User: What kind of surface does this minibinder cover on its target, bacterial 6-aminohexanoate-dimer hydrolase?

Target: MRLQLCFVPLLAAVWLTLNASPSVGGDSNADRLPRSSPESQGISSEAILEFVNAADQQVDQMHSFMLVRHGRVVAEGWWAPEAADKPHILWSLSKSFTSMAVGLAVEEGKLSIDDKVLSFFPDEAPDDPSANLKAMTVRDLLTMATGHDPIPHMEPDDQWVEKFLATPVVKQPGSDFLYSTPGTFMLSAIVQKVTGETVNDYLKPRLFTPLGIKDPRWDKNPQGITIGGYGLYICTEDIAAFGQFLLQGGKWNGKQLVPEEWVAKATSLQIDNPDGPHSGNADWRQGYGFQFWQCRHNAFRGDGRDGQICLVLPEHDAVIAITAKTSQMQLQLDLIWKHLLPAFKDSPLPEDKTSHARLKSKLKMLRVKSAE

Starting binder: MKKFDLFSEEIREIFALAAIYFDKYYEMRRFFRRLFKENKGNPKYIEWLKSTPLYKEYLELKEIMDYYLYV

Modelled complex:
């Protein structure tokens, strides 16, 4: 019948159109995202300038900003002395890269997210593990639902795996969200156990090099395990490339680097967190994936202490990368919601060379204000 | 070499401050979460709980601990 014939050709055409979107990093500069004017990508230079001015005035301190739309960088700026080639500490944004390492290890058949955490560490296990500790799975680490209360308190001189396994699991794993940086360290330790490589080394040929992220620093604990929960240092465009990679379902330059199903799961709602951290901050209470926050506006993000943000906006085909040193992380998101979100249009805007020049001039003159 | 010296100054500060406030924060967190769960059918009582000096003390601890635990 008529509708069935339209479905087959139309679906193929739509699929080709989506896959024919501008290839990110596919030109002669494969290690970089291509650049474009904002207007050609359906967002005005004036709206971006309003955001940049507001962030420059209200957020103490912004360090960098990149906006990617339709796979093209439409605005980029660094607050001096920050620079495009200067790596920045990511803090907990590191956790989202650890999630990709877990997904790769799952795809390689090295573990399942339903595997028991204790099964990886027979030598570090306590002599008489509780029923709750025995029930804890890799999934429970990924979703921040270990059943600890309190979470493990890691001291520098501790054996970190042993300390984690010795900490009482007082609730059923999977029952309650409680943010746990030690839980993400255990994901890193598990990946190292099953692959024989640190997470940093494991990701290098599989994710970092393909995205153009060259030999990044990722700090290790005293036992030589990539920390996983923090300690990654990369440049702002590396954050933007990671966000674009996620937006493309784990694909980069025509290659599936991480399974599309894993990226979809990791960046979607896996557990509710109505009592999430940062009282009064709505974007910390929208749910959690596999080491990713859900946001309002059908967005998701990885973020780190002091305002490191990889924000992905699927409804707008956009990625926003921010580095900063600020305690007001909801303000960074609120300024995006106020100034950028309503400015995304479905079609190209008329060329505006005057506004674009003003935006570029402002972005070049950004400086970190004197801060304490 | 001491293992503490392997960490950055920012990370060492996290360990030191967390050790000061860790137990009190988690005790108060468990207390208020229990009260809110037990009283979820009484929104006026929950609103009153949130107005108490004890709840304000908890929120101050939460802000400190969220900064150091959410890294």
């Amino acid at each position: 019948m008529r509708l069935q014939l339209c479905f087959v050709p139309l679906l193929a055409a739509v699929w080709l159109t989506l896959n024919a979107s501008p290839s990110v990093g596919g030109d002669s500069n494969a290690d970089r995202l291509p650049r474009s004017s904002p207007e050609s990508q359906g967002i005005s230079s004036e709206a971006i300038l309003e955001f940049v001015n507001a962030a420059d005035q209200q957020v103490d301190q912004m360090h960098s900003f990149m906006l990617v739309r339709h796979g093209r960088v439409v605005a980029e700026g660094w607050w001096a002395p920050e620079a495009a080639d200067k790596p920045h500490i990511l803090w907990s944004l590191s956790k989202s890269f650890t999630s990709m390492a877990v997904g790769l290890a799952v795809e390689e058949g090295k573990l399942s997210i339903d595997d028991k955490v204790l099964s990886f560490f027979p030598d570090e296990a306590p002599d008489d593990p509780s029923a709750n500790l025995k029930a804890m799975t890799v999934r429970d680490l990924l979703t921040m639902a270990t059943g600890h209360d309190p979470i493990p308190h890691m001291e520098p001189d501790d054996q970190w795996v042993e300390k984690f396994l010795a900490t009482p699991v007082v609730k059923q794993p999977g029952s309650d969200f409680l943010y746990s940086t030690p839980g993400t360290f255990m994901l890193s330790a598990i990946v190292q156990k099953v692959t024989g490589e640190t997470v940093n080394d494991y990701l290098k040929p599989r994710l970092f090099t393909p995205l153009g992220i060259k030999d990044p620093r990722w700090d290790k604990n005293p036992q030589g395990i990539t920390i996983g929960g923090y300690g990654l240092y990369i440049c702002t465009e590396d954050i933007a490339a990671f966000g674009q990679f996620l937006l493309q379902g784990g694909k980069w330059n025509g290659k599936q680097l991480v399974p599309e199903e894993w990226v979809a799961k990791a960046t979607s709602l896996q557990i509710d967190n109505p009592d999430g951290p940062h009282s009064g901050n709505a974007d910390w209470r929208q749910g959690y994936g596999f080491q990713f926050w859900q946001c309002r506006h059908n967005a998701f993000r990885g973020d780190g202490r002091d305002g490191q943000i990889c924000l992905v906006l699927p409804e707008h085909d956009a990625v926003i990368a921010i580095t900063a040193k600020t305690s007001q992380m909801q303000l960074q998101l609120d300024l995006i919601w106020k100034h950028l979100l309503p400015a995304f249009k479905d079609s190209p805007l008329p060329e505006d060379k005057t506004s674009h020049a003003r935006l570029k001039s402002k972005l070049k003159m950004l400086r970190v204000k004197s801060a304490e | 070499m001491k293992k503490f010296d392997l960490f950055s100054e920012e990370i060492r500060e996290i360990f030191a401050l967390a050790a000061i406030y860790f137990d009190k924060y988690y005790e108060m967190r468990r207390f208020f979460r229990r009260l809110f769960k037990e009283n979820k059918g009484n929104p006026k009582y929950i609103e009153w709980l949130k107005s108490t000096p004890l709840y304000k003390e908890y929120l101050e601890l939460k802000e400190i601990m969220d900064y150091y635990l959410y890294v």

Reply: Mostly loops, with a few helix and strand residues, mixing aromatic rings, prolines and charged side chains. The complexes discussed here are models, so every structure and binding outcome is computed rather than measured.

User: The starting binder has no reliable pose, so its contacts are unknown. Which way does affinity move with F22Y in its first helix and L69E in its third?

Reply: Nowhere; predicted affinity stays put. The pose remains uncertain, so this says little about either position.

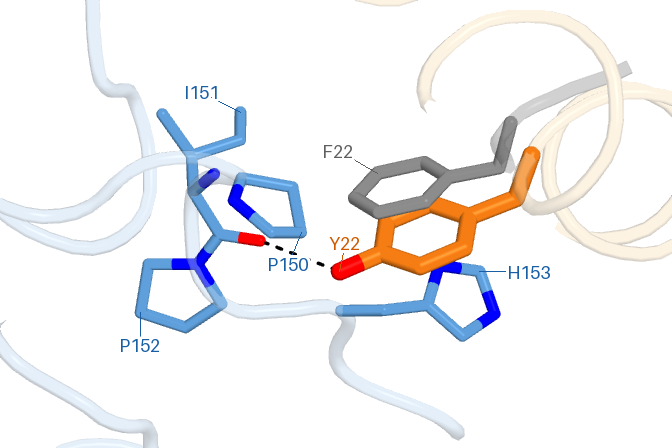
F22Y near target P150, I151 and H153, with the old side chain gray, the new one orange and target residues blue. Only one of the repeated predictions is pictured each time, with dashes for its possible hydrogen bonds; some don't hold up in repeat predictions, and the text doesn't count them.

User: Binder I14, in the first helix, also lacks defined contacts. Is I14F a downgrade from the baseline?

Reply: No, a lateral move in the predictions. The added ring does not settle the pose.

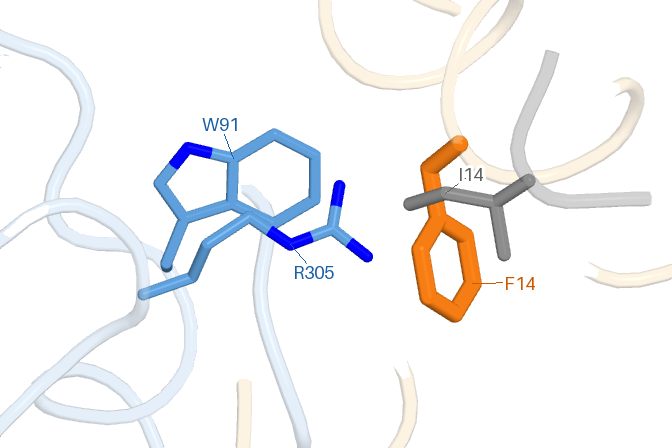
I14F near target W91 and R305.

User: With the same helix still unplaced, does a variant carrying F15A and A18K bind more tightly?

Reply: No, predicted binding is essentially unchanged. Neither new residue touches the target consistently, and the starting sequence remains the baseline.

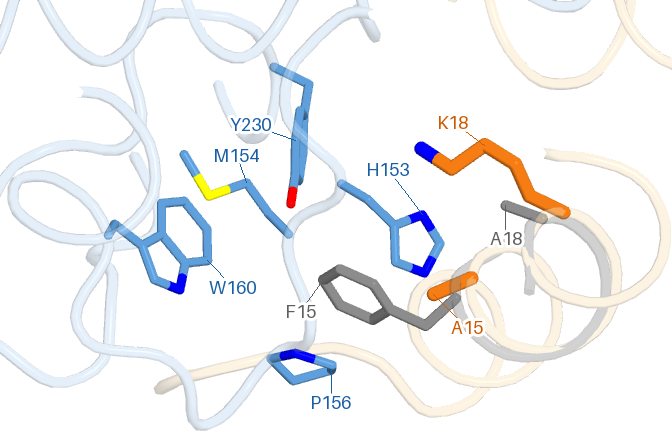
F15A and A18K near target H153, M154, P156 and W160.

User: Binder L6 and the terminal V71 sit in loops, with no established partners. Would L6Y with V71I make a stronger or weaker binder?

Reply: Stronger, as modelled, and both carry forward. Y6 finds no consistent partner, but I71 nestles against target W91, T181, Y230 and R305, while its backbone hydrogen-bonds to S92 and R305. The larger hydrophobic side chain may anchor the tail, although neither substitution is tested alone.

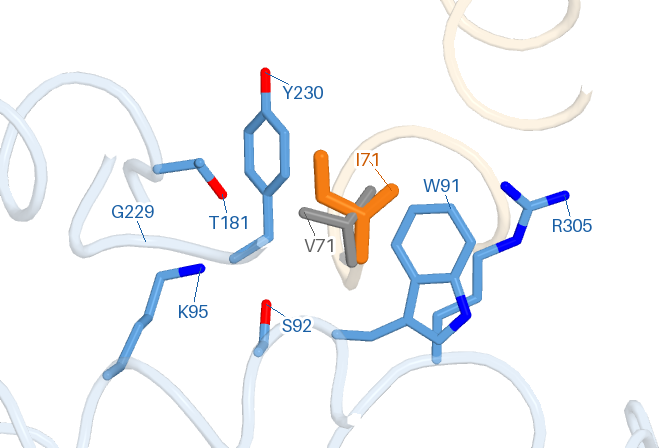
V71I among target W91, S92, T181, Y230 and R305.

User: Binder Y26, in the first helix, rests on target P150, I151 and L178. Y67, in the third, lies against R305 and hydrogen-bonds to D306. If I introduce Y26F and Y67K, does binding go down?

Reply: No, predicted binding goes up, giving a new baseline. F26 keeps P150 and L178, and the K67 backbone hydrogen-bonds to R305. Binder L69 gains target I151, while binder D66 leaves P277 and H278. Removing a hydroxyl may suit the nonpolar patch, but either substitution could be responsible.

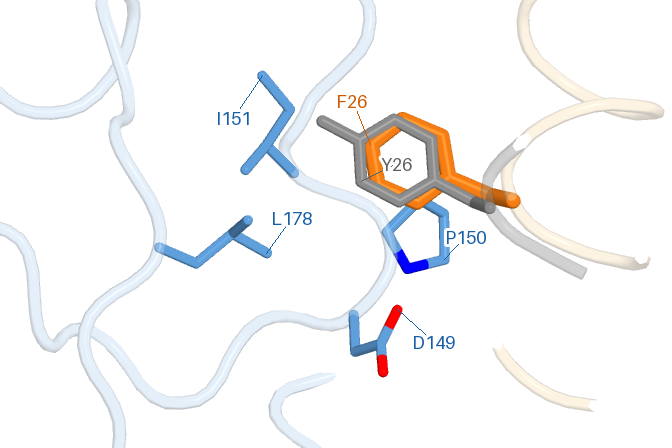
Y26F beside target P150, I151 and L178.

User: In the first helix, E10 touches target W91 and forms a salt bridge with K325, near the like-charged D306. F15 leans on E155 and P156. Where does affinity go with E10K and F15I?

Reply: Downward, by prediction. K10 keeps W91 but puts a positive charge near K325, and I15 retains only P156. Repulsion, reduced packing or both could explain it.

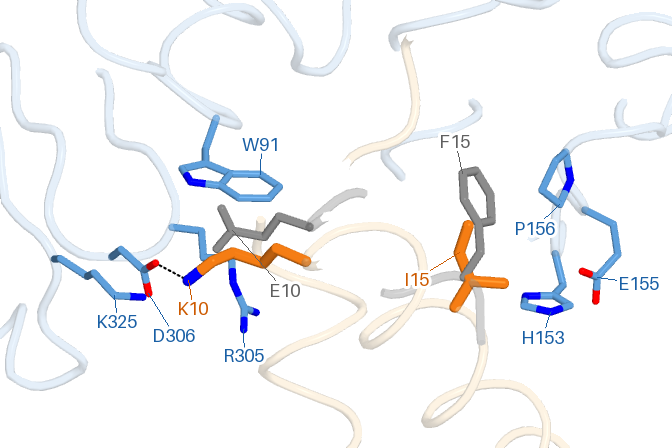
E10K and F15I near target W91, E155, P156 and K325.

User: In this baseline, binder Y6 lies along target K220, N221 and P222, while P43, in the second helix, has no regular partner. Is Y6F with P43E a step down?

Reply: No, a sideways move in the model, and neither is kept. F6 covers the same residues and E43 stays clear, suggesting that the tyrosine hydroxyl is dispensable here.

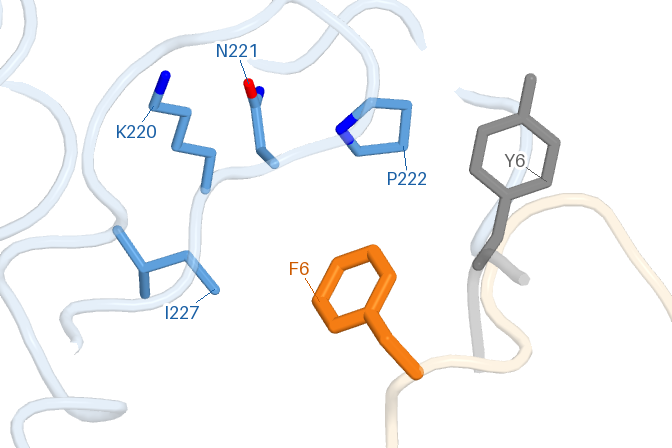
Y6F near target K220, N221 and P222, with the old binder laid onto the new pose.

User: Binder I11, in the first helix, touches target W91 and Y230, as does I71, with its backbone bonds to S92 and R305. Do I11V and I71E tighten binding?

Reply: No; predicted binding is far weaker, and the pose becomes unreliable. Burying a charged glutamate among aromatic rings is probably costly, though the smaller V11 may contribute.

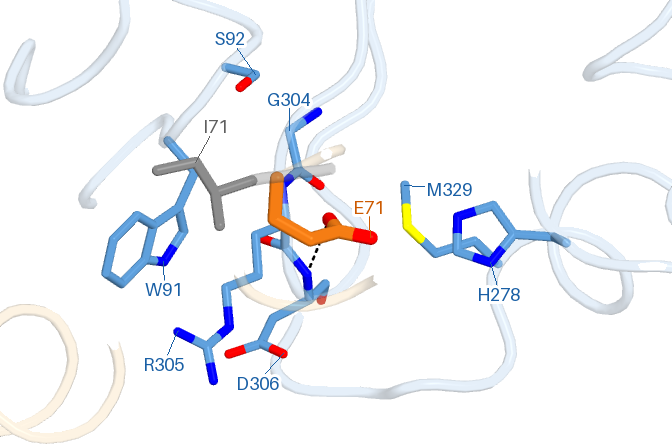
I71E near target W91, S92, R305 and D306.

User: Binder A18, in the first helix, only grazes target H153. Stronger or weaker with A18L?

Reply: Stronger in the predictions, so it joins the baseline. L18 still just brushes H153. Binder D66 regains target P277 and H278, while binder R30 loses a hydrogen bond to the D149 backbone and binder L69 leaves I151. These contacts do not clearly explain the gain.

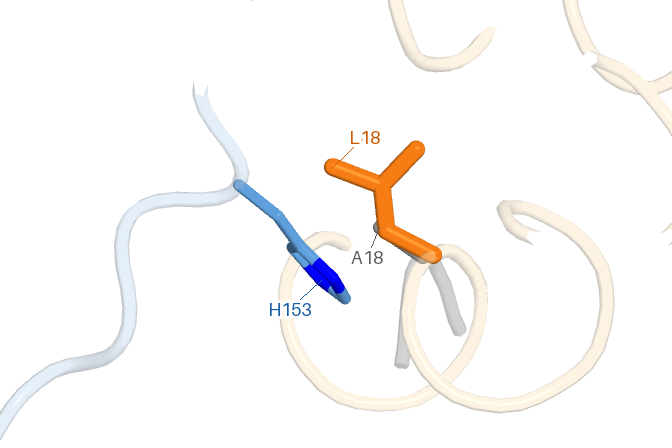
A18L beside target H153.

User: Binder P43 still has no partner. Does P43E alone lower binding?

Reply: No, computed binding holds steady, so the proline stays. E43 is also off the interface, which probably explains the tolerance.

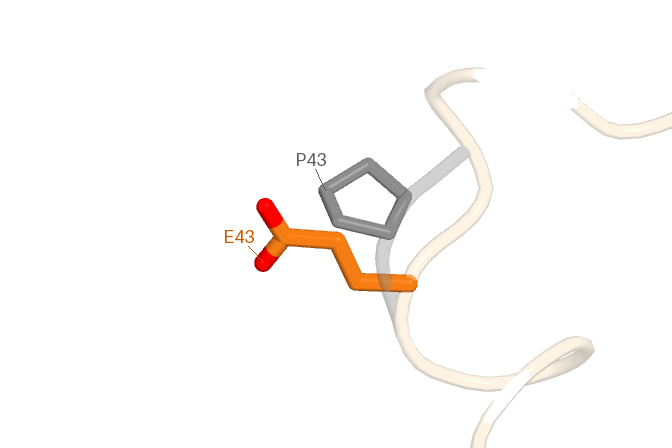
P43E, with no target residue close enough to draw.

User: Binder F15 now sits against target M154, E155, P156 and W160. Which direction does affinity take with F15K?

Reply: Sharply downward, as modelled. K15 offers only a hydrogen bond to the M154 backbone, and binder F4 and F7 lose target P156 and P222, respectively. Binder R29 gains a salt bridge to D176 and R30 a bond to the D149 backbone, but these apparently cannot replace the ring's hydrophobic packing.

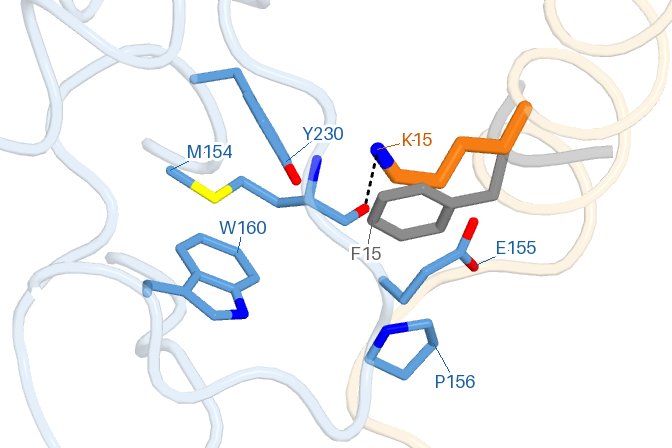
F15K near target M154, E155, P156 and W160.

User: Binder R33, in the first helix, forms salt bridges with target D176 and D275, near the positive K171. Y68, in the third, rests on R305. Should R33A with Y68W count as a downgrade?

Reply: Yes, a predicted downgrade. A33 loses touch with the target, while W68 keeps R305. Binder I14, F15 and F26 also lose R305, E155 and L178, respectively. The missing salt bridges are a plausible cause, but the bulkier tryptophan may share the blame.

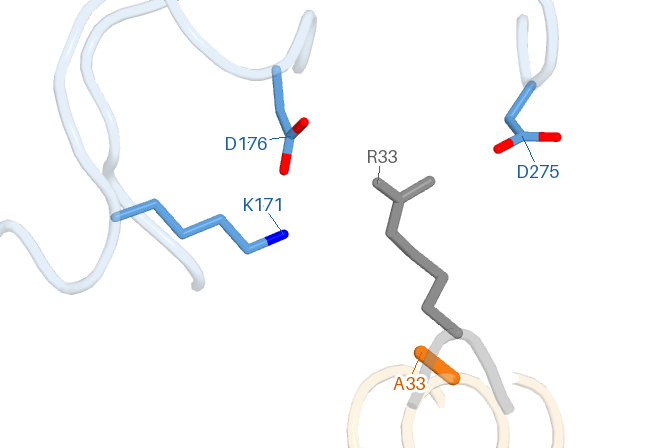
R33A near target K171, D176 and D275.

User: Along the first helix, F22 covers target P150, I151 and H153, and R29 pairs with D149, close to the like-charged K171. Is binding tighter with F22N and R29H?

Reply: No, it is computed to be much weaker. N22 scarcely reaches that patch and H29 has no lasting contact. Binder R30, L69 and I71 pick up D149, I151 and T181, respectively, but losing aromatic packing and a salt bridge together probably outweighs that.

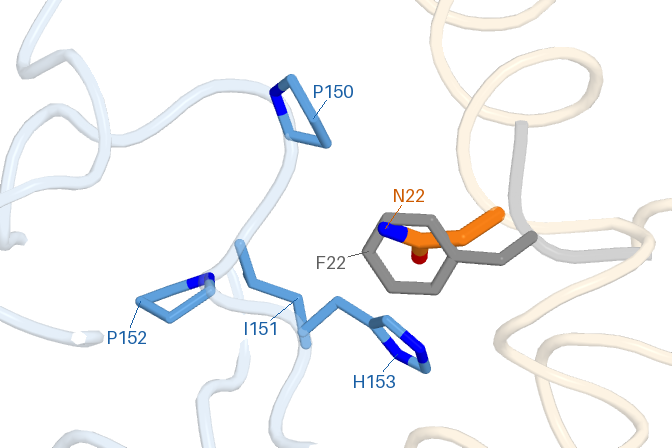
F22N beside target P150, I151 and H153.

User: Binder E10 still touches target W91 and pairs with K325 near D306, and I11 contacts W91 and Y230. Would you call E10D with I11M stronger or weaker?

Reply: Neither; the prediction is comparable, and the baseline stands. D10 keeps W91 without the salt bridge or the close approach to D306, and M11 keeps both aromatic partners, though binder F15 loses M154. That salt bridge looks dispensable, and methionine seems an adequate hydrophobic substitute.

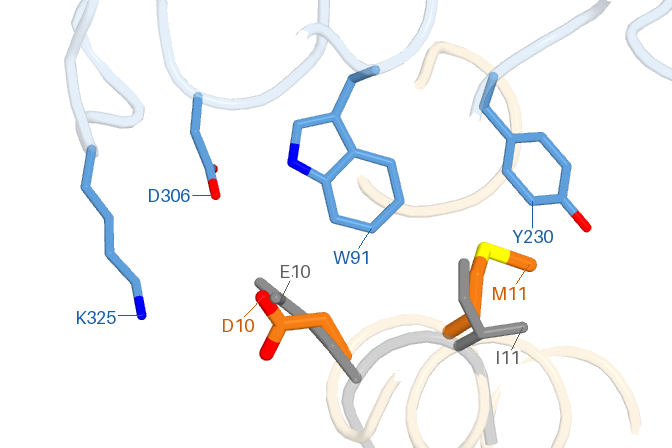
E10D and I11M near target W91, Y230, D306 and K325.

User: Binder L17, in the first helix, and K40, in a loop, make no persistent target contacts. Does binding drop with L17V and K40E?

Reply: No, predicted binding rises, and both are kept. Neither new residue engages the target, and binder E10 loses its salt bridge to K325, so the contacts leave the gain unexplained.

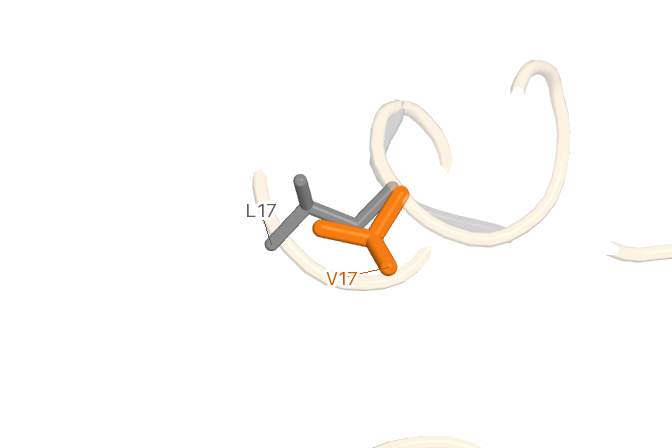
L17V, with no target residue near enough to draw.

User: Binder Y6 lies along target K220, N221 and P222, now hydrogen-bonding to the K220 and N221 backbones. F26 covers P150, I151 and L178. How does affinity move with Y6W and F26W?

Reply: Downward, in the model. W26 keeps the same partners, but W6 retains only the K220 bond. Binder F15 gains W160, while binder K3 loses P156 and P222 and binder R33 loses D176. The larger rings may displace their neighbors, though their effects cannot be separated.

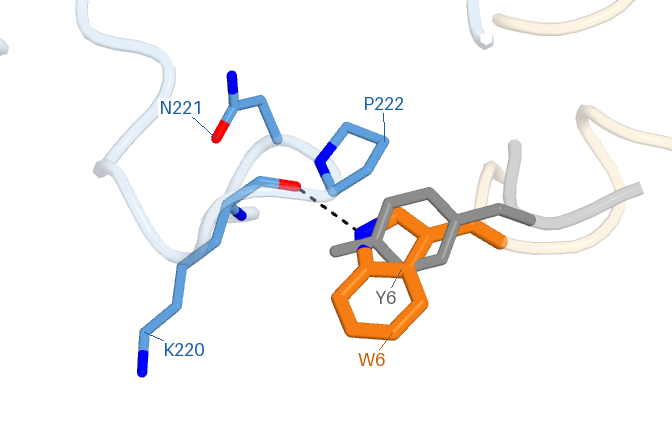
Y6W near target K220, N221 and P222.

User: Which design is best overall, and what does this target want from a binder?

Reply: The best carries L6Y, L17V, A18L, Y26F, K40E, Y67K and V71I. It has a confident modelled interface and far better predicted binding than the start.

Final binder: MKKFDYFSEEIREIFAVLAIYFDKYFEMRRFFRRLFKENEGNPKYIEWLKSTPLYKEYLELKEIMDKYLYI

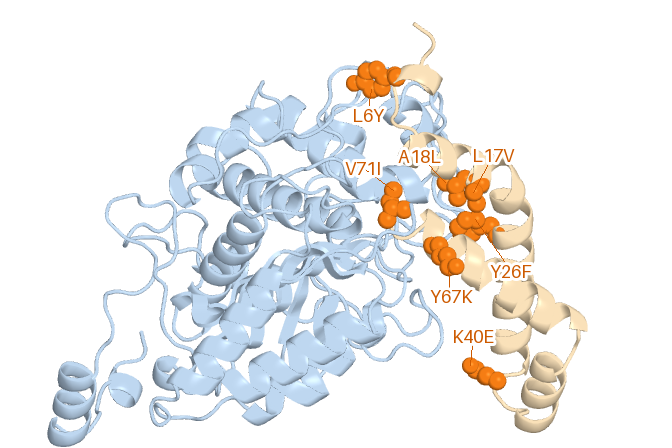
The final complex, with the target pale blue, the binder pale orange and side chains that differ from the start as orange spheres.

The predictions favor a hydrophobic binder residue 71 against target W91, Y230 and R305, with its backbone bonded to S92 and R305. Beside it, binder Y70 contacts Y179, H278, W293 and D303, though no variant tests it.

Along the first helix, they favor isoleucine or methionine at 11 against W91 and Y230, and phenylalanines at 15 against E155 and P156 and at 22 and 26 over P150 and I151. Arginines at 29, 30 and 33 complement target D149, D176 and D275. Binder position 6 accepts tyrosine or phenylalanine beside P222, and position 43 tolerates glutamate.

The clearest thing to avoid is lysine at 15. Paired substitutions also caution against glutamate at 71, lysine at 10, asparagine at 22, removing the arginines at 29 or 33, and tryptophan at 6, 26 or 68.